User: The target is UPF0434 protein Lokhon_00505, from Rhodobacterales.

Target sequence: MSDDPNLPPDTPPDPVPPVDPIPEREPDPRAGRAAFDRRMLEALVCPQTQGPLRYDAEAQELVSRAAGLAYPIRGGIPVMLADEARTID

Starting binder: SPAFFEALAAMPAEEILEYFIRFARANSELARRIIERNGLREAVERYGLREAFRQLRDRIRADARREIRDPRERQAFLAFYDSFERFFAANQ

Structure prediction before any mutation:
């Protein structure tokens, strides 16, 4: 259990961390929501083909390659209507 | 991975239900009305997400087939209802 090879096992000279915990380690409640949103979005199927969708976070789209459509995600909510979708190539 | 799962498990059923209702509204106002009329919120409060979606599935699907005339709206609603139900079944 020694952290420092130059010191005995129960060394006292770790002066910094005992005062404050590292605040950046806190769980982010929004991380749970973001993870839920992604898993839920990935569980959706294309309404035209019943096939899989790929979540494109940068474009904010759900891409159905089989349908040739990219459905928009607006305000975190997919709009899965063909006339709202971008045609892929 | 455990912190991710714990945050997901801490999300209240009411927030998940509101997300589903926003999903319905964005794709079909008729779907939103069907959800409210069938008492999905009350069922979620009483039985939880998984059991509520399972118990109401047949009534909601029948109402959607009868009342949502636009096949694009109807198919989108039916597809995402099934997706949410499967998601809840898989994730408890």
């Amino acid at each position: 259990m020694s952290d420092d090879p130059n010191l005995p096992p129960d060394t006292p000279p770790d002066p910094v961390p005992p005062v404050d915990p590292i605040p950046e380690r806190e769980p982010d409640p929004r991380a749970g929501r973001a993870a839920f949103d992604r898993r839920m979005l990935e569980a959706l199927v294309c309404p035209q083909t019943q096939g899989p969708l790929r979540y494109d976070a940068e474009a904010q789209e759900l891409v159905s390659r089989a349908a040739g459509l990219a459905y928009p995600i607006r305000g975190g909510i997919p709009v899965m209507l063909a006339d709202e979708a971008r045609t892929i190539d | 991975s455990p912190a991710f799962f714990e945050a997901l498990a801490a999300m209240p059923a009411e927030e998940i239900l509101e997300y589903f209702i926003r999903f319905a509204r964005a794709n079909s106002e008729l779907a939103r009305r069907i959800i409210e009329r069938n008492g999905l919120r009350e069922a979620v409060e009483r039985y939880g997400l998984r059991e509520a979606f399972r118990q109401l599935r047949d009534r909601i699907r029948a109402d959607a087939r009868r009342e949502i005339r636009d096949p694009r709206e109807r198919q989108a609603f039916l597809a995402f209802y099934d997706s949410f139900e499967r998601f809840f079944a898989a994730n408890q």

All structures and outcomes here come from computation, not from experiment.

The first step mutates binder Phe4, a loop residue resting on target Arg39, to Arg. Does that favour binding or disfavour it?

Model: It is predicted to favour it, so Arg4 enters the template, the best design so far. Arg4 finds no steady partner, the binder shifts, and its Arg72 loses a salt bridge to target Asp83. The contacts don't explain the gain.

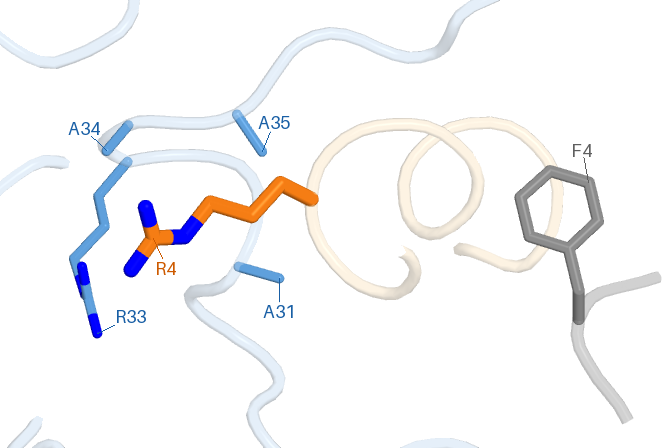
Phe4 to Arg near target Arg33 and Ala34, with the old side chain gray, the new orange and target residues blue. These views use one predicted model apiece and draw its polar contacts as dashes; the text goes by what most predictions agree on, which may be fewer bonds.

User: How does binding change with Ala3 to Gln and Asn27 to Phe? Ala3 has no steady contact; Asn27, in helix 1, hydrogen-bonds to the backbone of target Pro78 and Met80.

Model: Predicted binding erodes sharply, and no reliable pose emerges. Phenylalanine's side chain cannot make those hydrogen bonds, a likely cause, though two residues change.

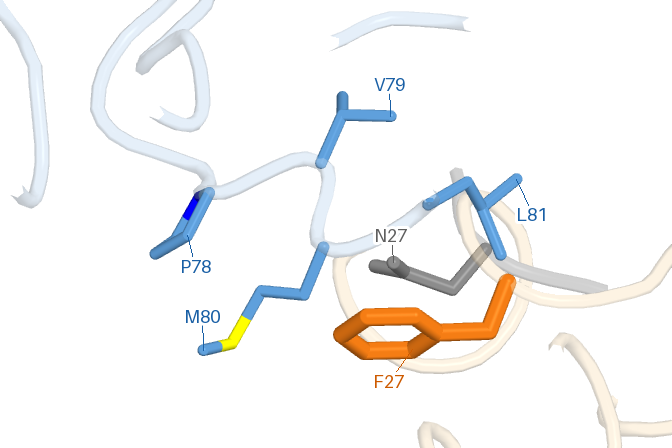
Asn27 to Phe beside target Pro78 and Met80.

User: Up, down or flat: binding after Asn27 to Tyr alone?

Model: Far down in the prediction, with the placement uncertain. The target backbone here seems to need a small amide, which a hydroxyl on a bulky ring cannot replace.

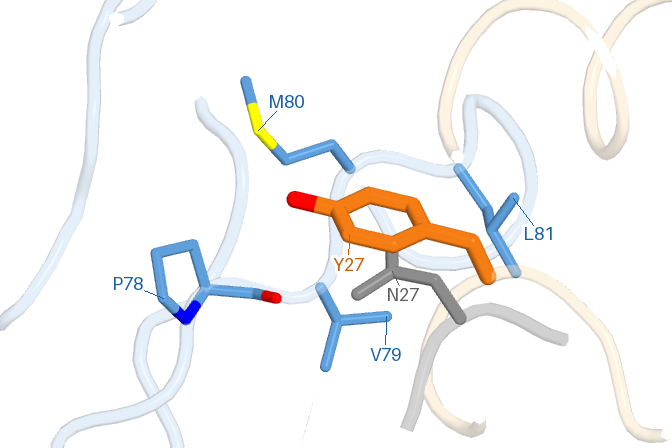
Asn27 to Tyr against target Pro78 through Leu81.

User: Do Arg4 to Phe, Arg72 to His and Arg86 to Trp improve recognition? Arg4 is free; in helix 5, Arg72 touches target Ala82 and Arg86 grazes target Ala43.

Model: No, predicted recognition worsens greatly. Phe4 meets target Arg39, Met40 and Ala43, His72 meets target Gln48, and Trp86 has no partner. The binder shifts, pulling its Phe23 and Ser83 off target Leu44, which may outweigh the new packing.

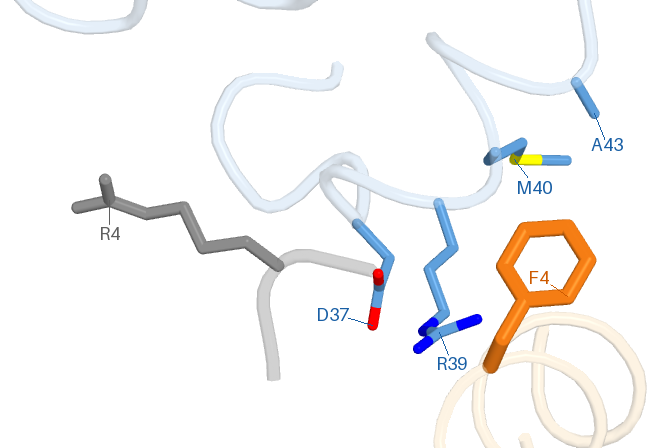
Arg4 to Phe near target Arg39, Met40 and Ala43.

User: Phe23, in helix 1, packs against target Leu44, Ile77, Pro78 and Met80. What follows from Phe23 to Gln?

Model: Decline, predicted to be steep. No dependable pose remains, probably because a polar amide suits this hydrophobic patch poorly.

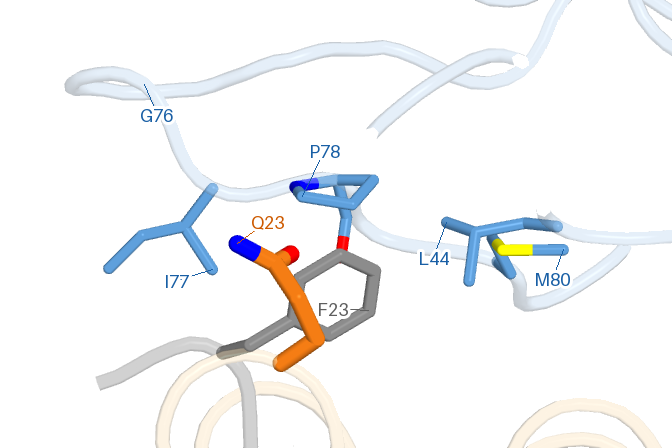
Phe23 to Gln among target Leu44, Ile77, Pro78 and Met80.

User: Is binding favoured by Phe23 to Ile with Ala76 to Val? Ala76, in helix 5, touches target Pro47.

Model: The model disfavours the pair. In a shifted pose, Ile23 keeps only target Ile77 and Pro78, while Val76 adds target Met80. Isoleucine's branched shape may fit less well, but neither mutation is isolated.

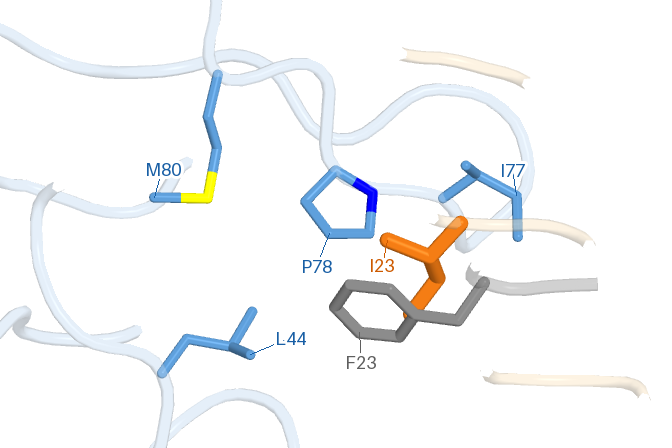
Phe23 to Ile beside target Ile77 and Pro78.

User: What do Arg4 to Glu, Asn27 to Val and Arg72 to Tyr do? Arg4 is free, Asn27 bonds to the target backbone, and Arg72 touches target Ala82.

Model: They severely erode predicted binding and leave the pose unresolved. Losing Asn27's hydrogen bonds again is a plausible contributor.

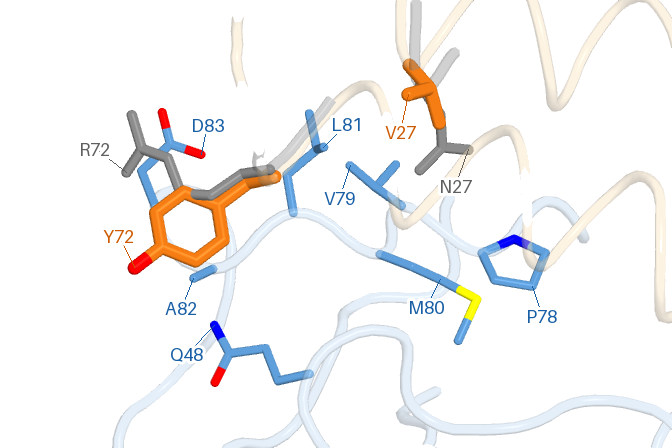
Arg72 to Tyr and Asn27 to Val around target Pro78 through Asp83.

User: Up, down or flat after Tyr19 to Pro, Ala26 to Gln and Phe84 to Trp? Tyr19 bonds to target Gly76's backbone and packs on Ile77, Ala26 brushes target Ile77 and Val79, and Phe84 rests on target Met40.

Model: Far down, by prediction, with no credible pose. Proline may disrupt helix 1, though the two larger side chains could also interfere.

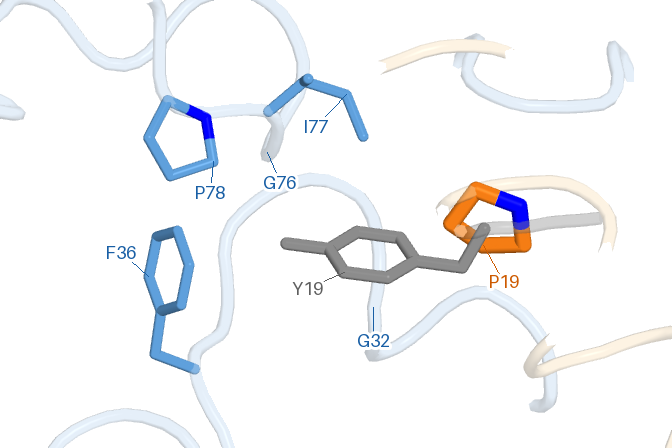
Tyr19 to Pro near target Gly76 and Ile77.

User: Does recognition improve with Phe5 to Leu and Phe84 to Ala? They touch target Arg38 and Met40, respectively.

Model: No, predicted recognition is about the same, and the template stays. Leu5 loses contact and Ala84 only skims target Met40. As the binder shifts, its Phe80 reaches target Met40 and Leu44, perhaps compensating.

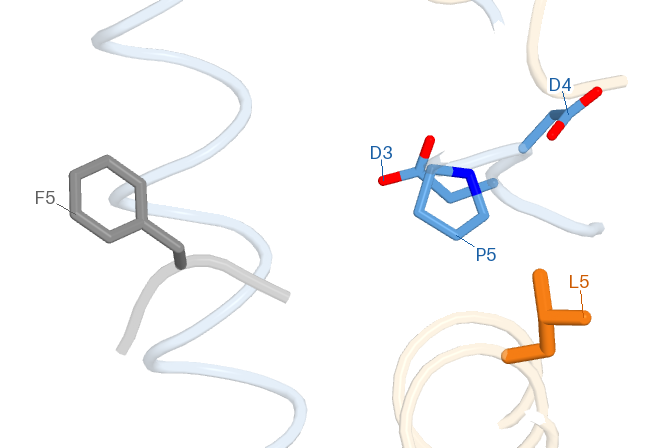
Phe5 to Leu near target Asp3, Asp4 and Pro5.

User: A verdict on Arg4 to Asn, Phe23 to Leu and Ala26 to Glu? Arg4 is free, Phe23 covers the hydrophobic patch, and Ala26 borders target Ile77.

Model: Decline, a large one in the model. The pose moves, none of the new residues holds the target, and binder Ser83 loses its hydrogen bond to target Ala43. A charge beside the hydrophobic patch may be partly responsible.

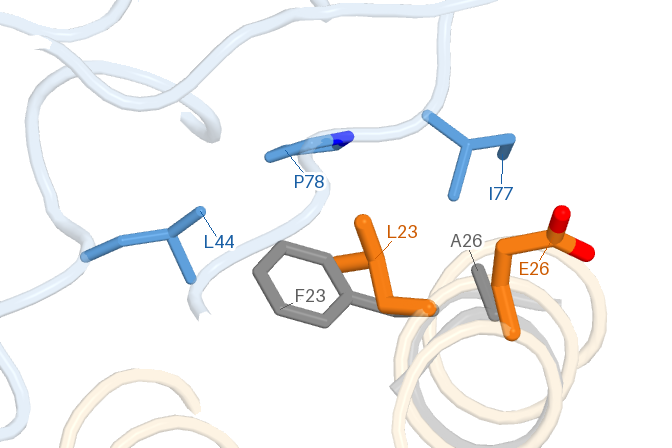
Phe23 to Leu and Ala26 to Glu with target Leu44, Ile77 and Pro78.

User: Do Ala9 to Ser, Tyr19 to Phe and Phe80 to Gln favour binding? Of these, only Tyr19 has steady contacts, with target Gly76 and Ile77.

Model: They are predicted to, and all three join the template. Ser9 stays free. In a shifted pose, Phe19 packs against target Met40, Leu41, Leu44, Ile77 and Pro78; shedding the hydroxyl may let the ring settle among them. Gln80, in helix 5, touches target Leu44 and Val45 and hydrogen-bonds to Val45's backbone. The credit cannot be divided.

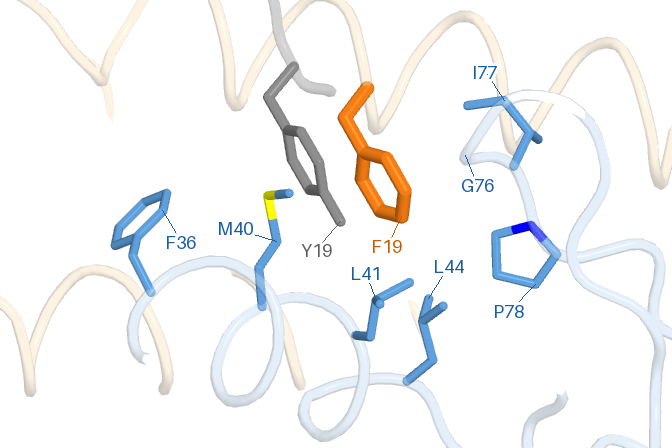
Tyr19 to Phe among target Met40, Leu41, Leu44, Ile77 and Pro78.

User: Gln75 lightly touches target Gln50. How does Gln75 to Pro change binding?

Model: Computed binding erodes badly. Pro75 has no steady contact, and binder Phe84 and Phe87 leave target Ala43. Proline lacks a backbone amide hydrogen, so it probably distorts helix 5.

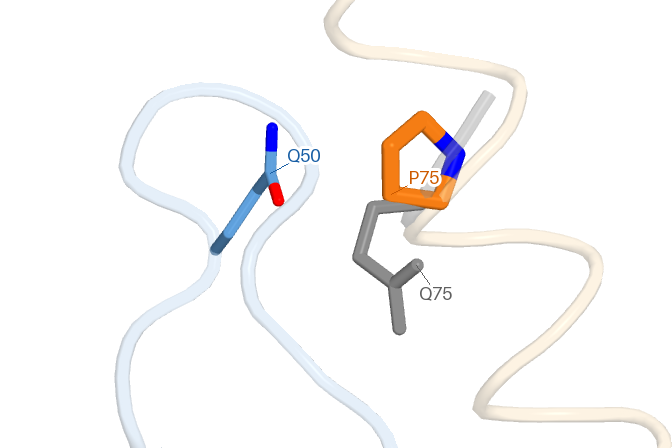
Gln75 to Pro near target Gln50.

User: Up, down or flat after Glu15 to Arg, Arg22 to Ser and Phe23 to Leu? Glu15 forms a salt bridge with target Arg33, Arg22 touches target Ile77, and Phe23 touches target Leu44, Pro78 and Met80.

Model: Predicted to go far down. Arg15 loses the bridge, Ser22 keeps its contact, and Leu23 lets go of target Met80. The pose shifts, breaking binder Gln80's hydrogen bond. Reversing a charge near the target's arginines plausibly contributes.

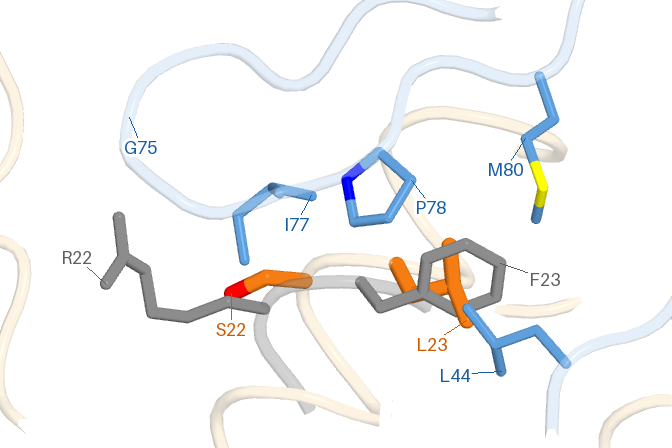
Phe23 to Leu and Arg22 to Ser beside target Leu44, Ile77 and Pro78.

User: Does Met11 to Val with Phe23 to Leu improve recognition? Met11, in a loop, has no steady partner; Phe23 still touches target Leu44, Pro78 and Met80.

Model: Yes, predicted recognition improves, and both enter the template. Val11 packs against target Arg39, Leu23 against target Ile77 and Pro78, and binder Leu8 gains target Met40 and Glu42. Closer loop packing may explain it. Leucine is evidently tolerated at 23, so its earlier losses probably depend on the accompanying mutations.

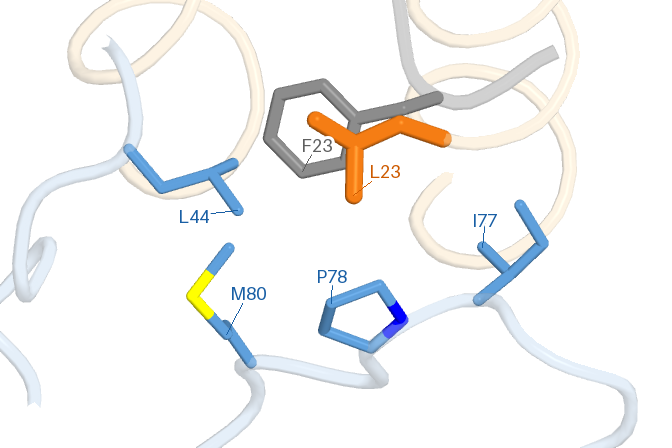
Phe23 to Leu with target Leu44, Ile77, Pro78 and Met80.

User: Glu6 to Asp, Val11 to Glu and Glu73 to Asp? Val11 rests on target Arg39, while Glu6 and Glu73 graze target Arg39 and Leu81, respectively.

Model: Decline, and a heavy one as modelled. All three lose contact, and the shift pulls binder Leu8 off target Arg39, Met40 and Glu42. This loop seems to rely on nonpolar packing, even beside an arginine.

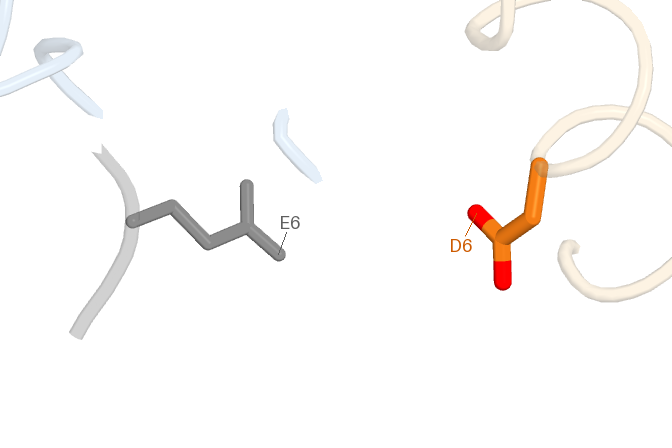
Glu6 to Asp, with no target residue close enough to draw.

User: Do Arg4 to Ala, Leu23 to Glu and Phe84 to Thr favour or disfavour binding? Arg4 brushes target Arg39, Leu23 touches target Ile77 and Pro78, and Phe84 covers target Ala43 and Leu44.

Model: The prediction strongly disfavours them and gives no trustworthy pose. Burying a charge at 23 is probably costly, as may be losing the ring at 84.

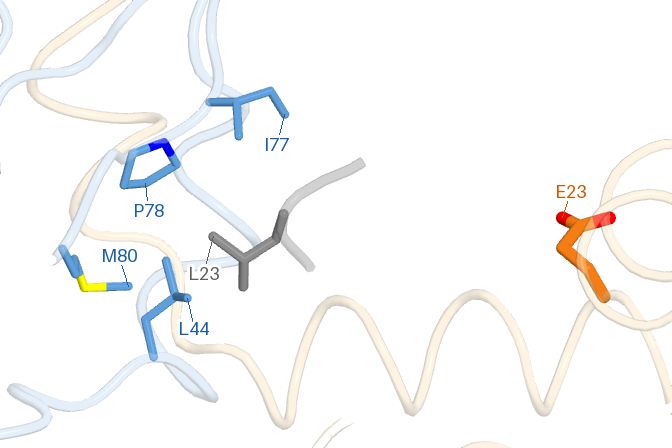
Leu23 to Glu facing target Leu44, Ile77, Pro78 and Met80.

User: How do Ile16 to Leu and Asn27 to Trp change binding? Ile16 skims target Met40, and Asn27 retains its backbone hydrogen bonds.

Model: Predicted binding erodes greatly. Leu16 packs on target Met40. Trp27 bonds to target Pro78 and lies against Val79, Met80 and Leu81, but loses the bond to Met80, while binder Leu23 leaves target Ile77. Extra packing apparently cannot replace asparagine's fit.

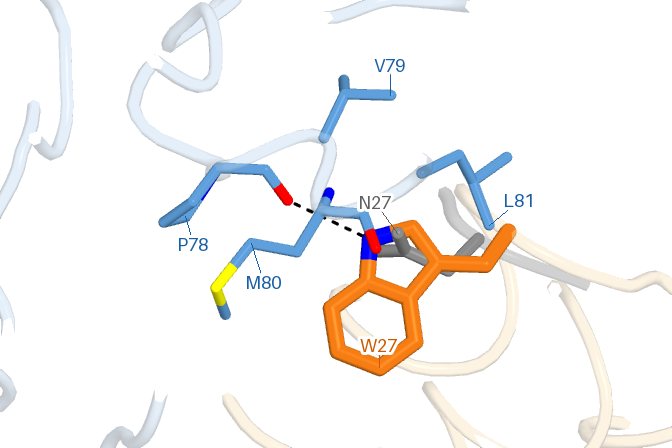
Asn27 to Trp along target Pro78 through Leu81.

User: Which design is best overall, and what does this target want?

Model: The best carries Arg4, Ser9, Val11, Phe19, Leu23 and Gln80, and is predicted to bind far better than the start.

Final binder: SPARFEALSAVPAEEILEFFIRLARANSELARRIIERNGLREAVERYGLREAFRQLRDRIRADARREIRDPRERQAFLAQYDSFERFFAANQ

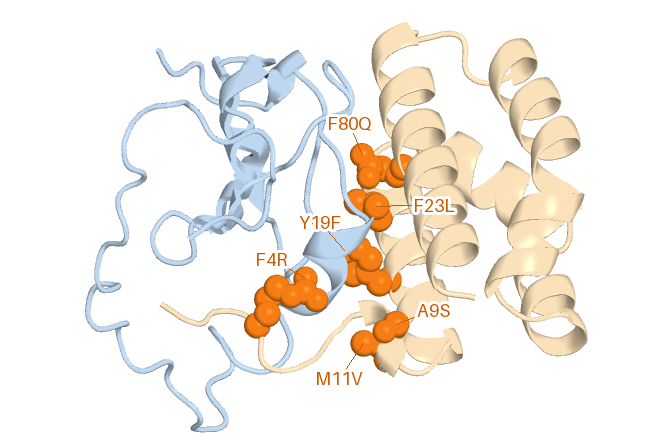
The final complex, with the target pale blue, the binder pale orange and changed side chains as orange spheres.

The predictions favour hydrophobic residues at binder positions 19 and 23, with Phe19 covering target Phe36, Met40, Leu44, Ile77 and Pro78, and Leu23 or Phe23 alongside. Binder Leu8 and Val11 add nonpolar packing around target Arg39, as Phe84 and Phe87 do around target Ala43, though position 84 can tolerate alanine.

They also favour polar side chains that meet the target backbone: binder Asn27 at Pro78 and Met80, Gln75 at Pro47, Gln80 at Val45, and Ser83 at Ala43. Binder Glu15 and Arg72 form salt bridges with target Arg39 and Asp83, respectively.

They argue against replacing Asn27, putting polar or charged residues at 23, or placing proline in the contacting helices. On weaker evidence from combined mutations, they also discourage Glu at 11 and Arg at 15.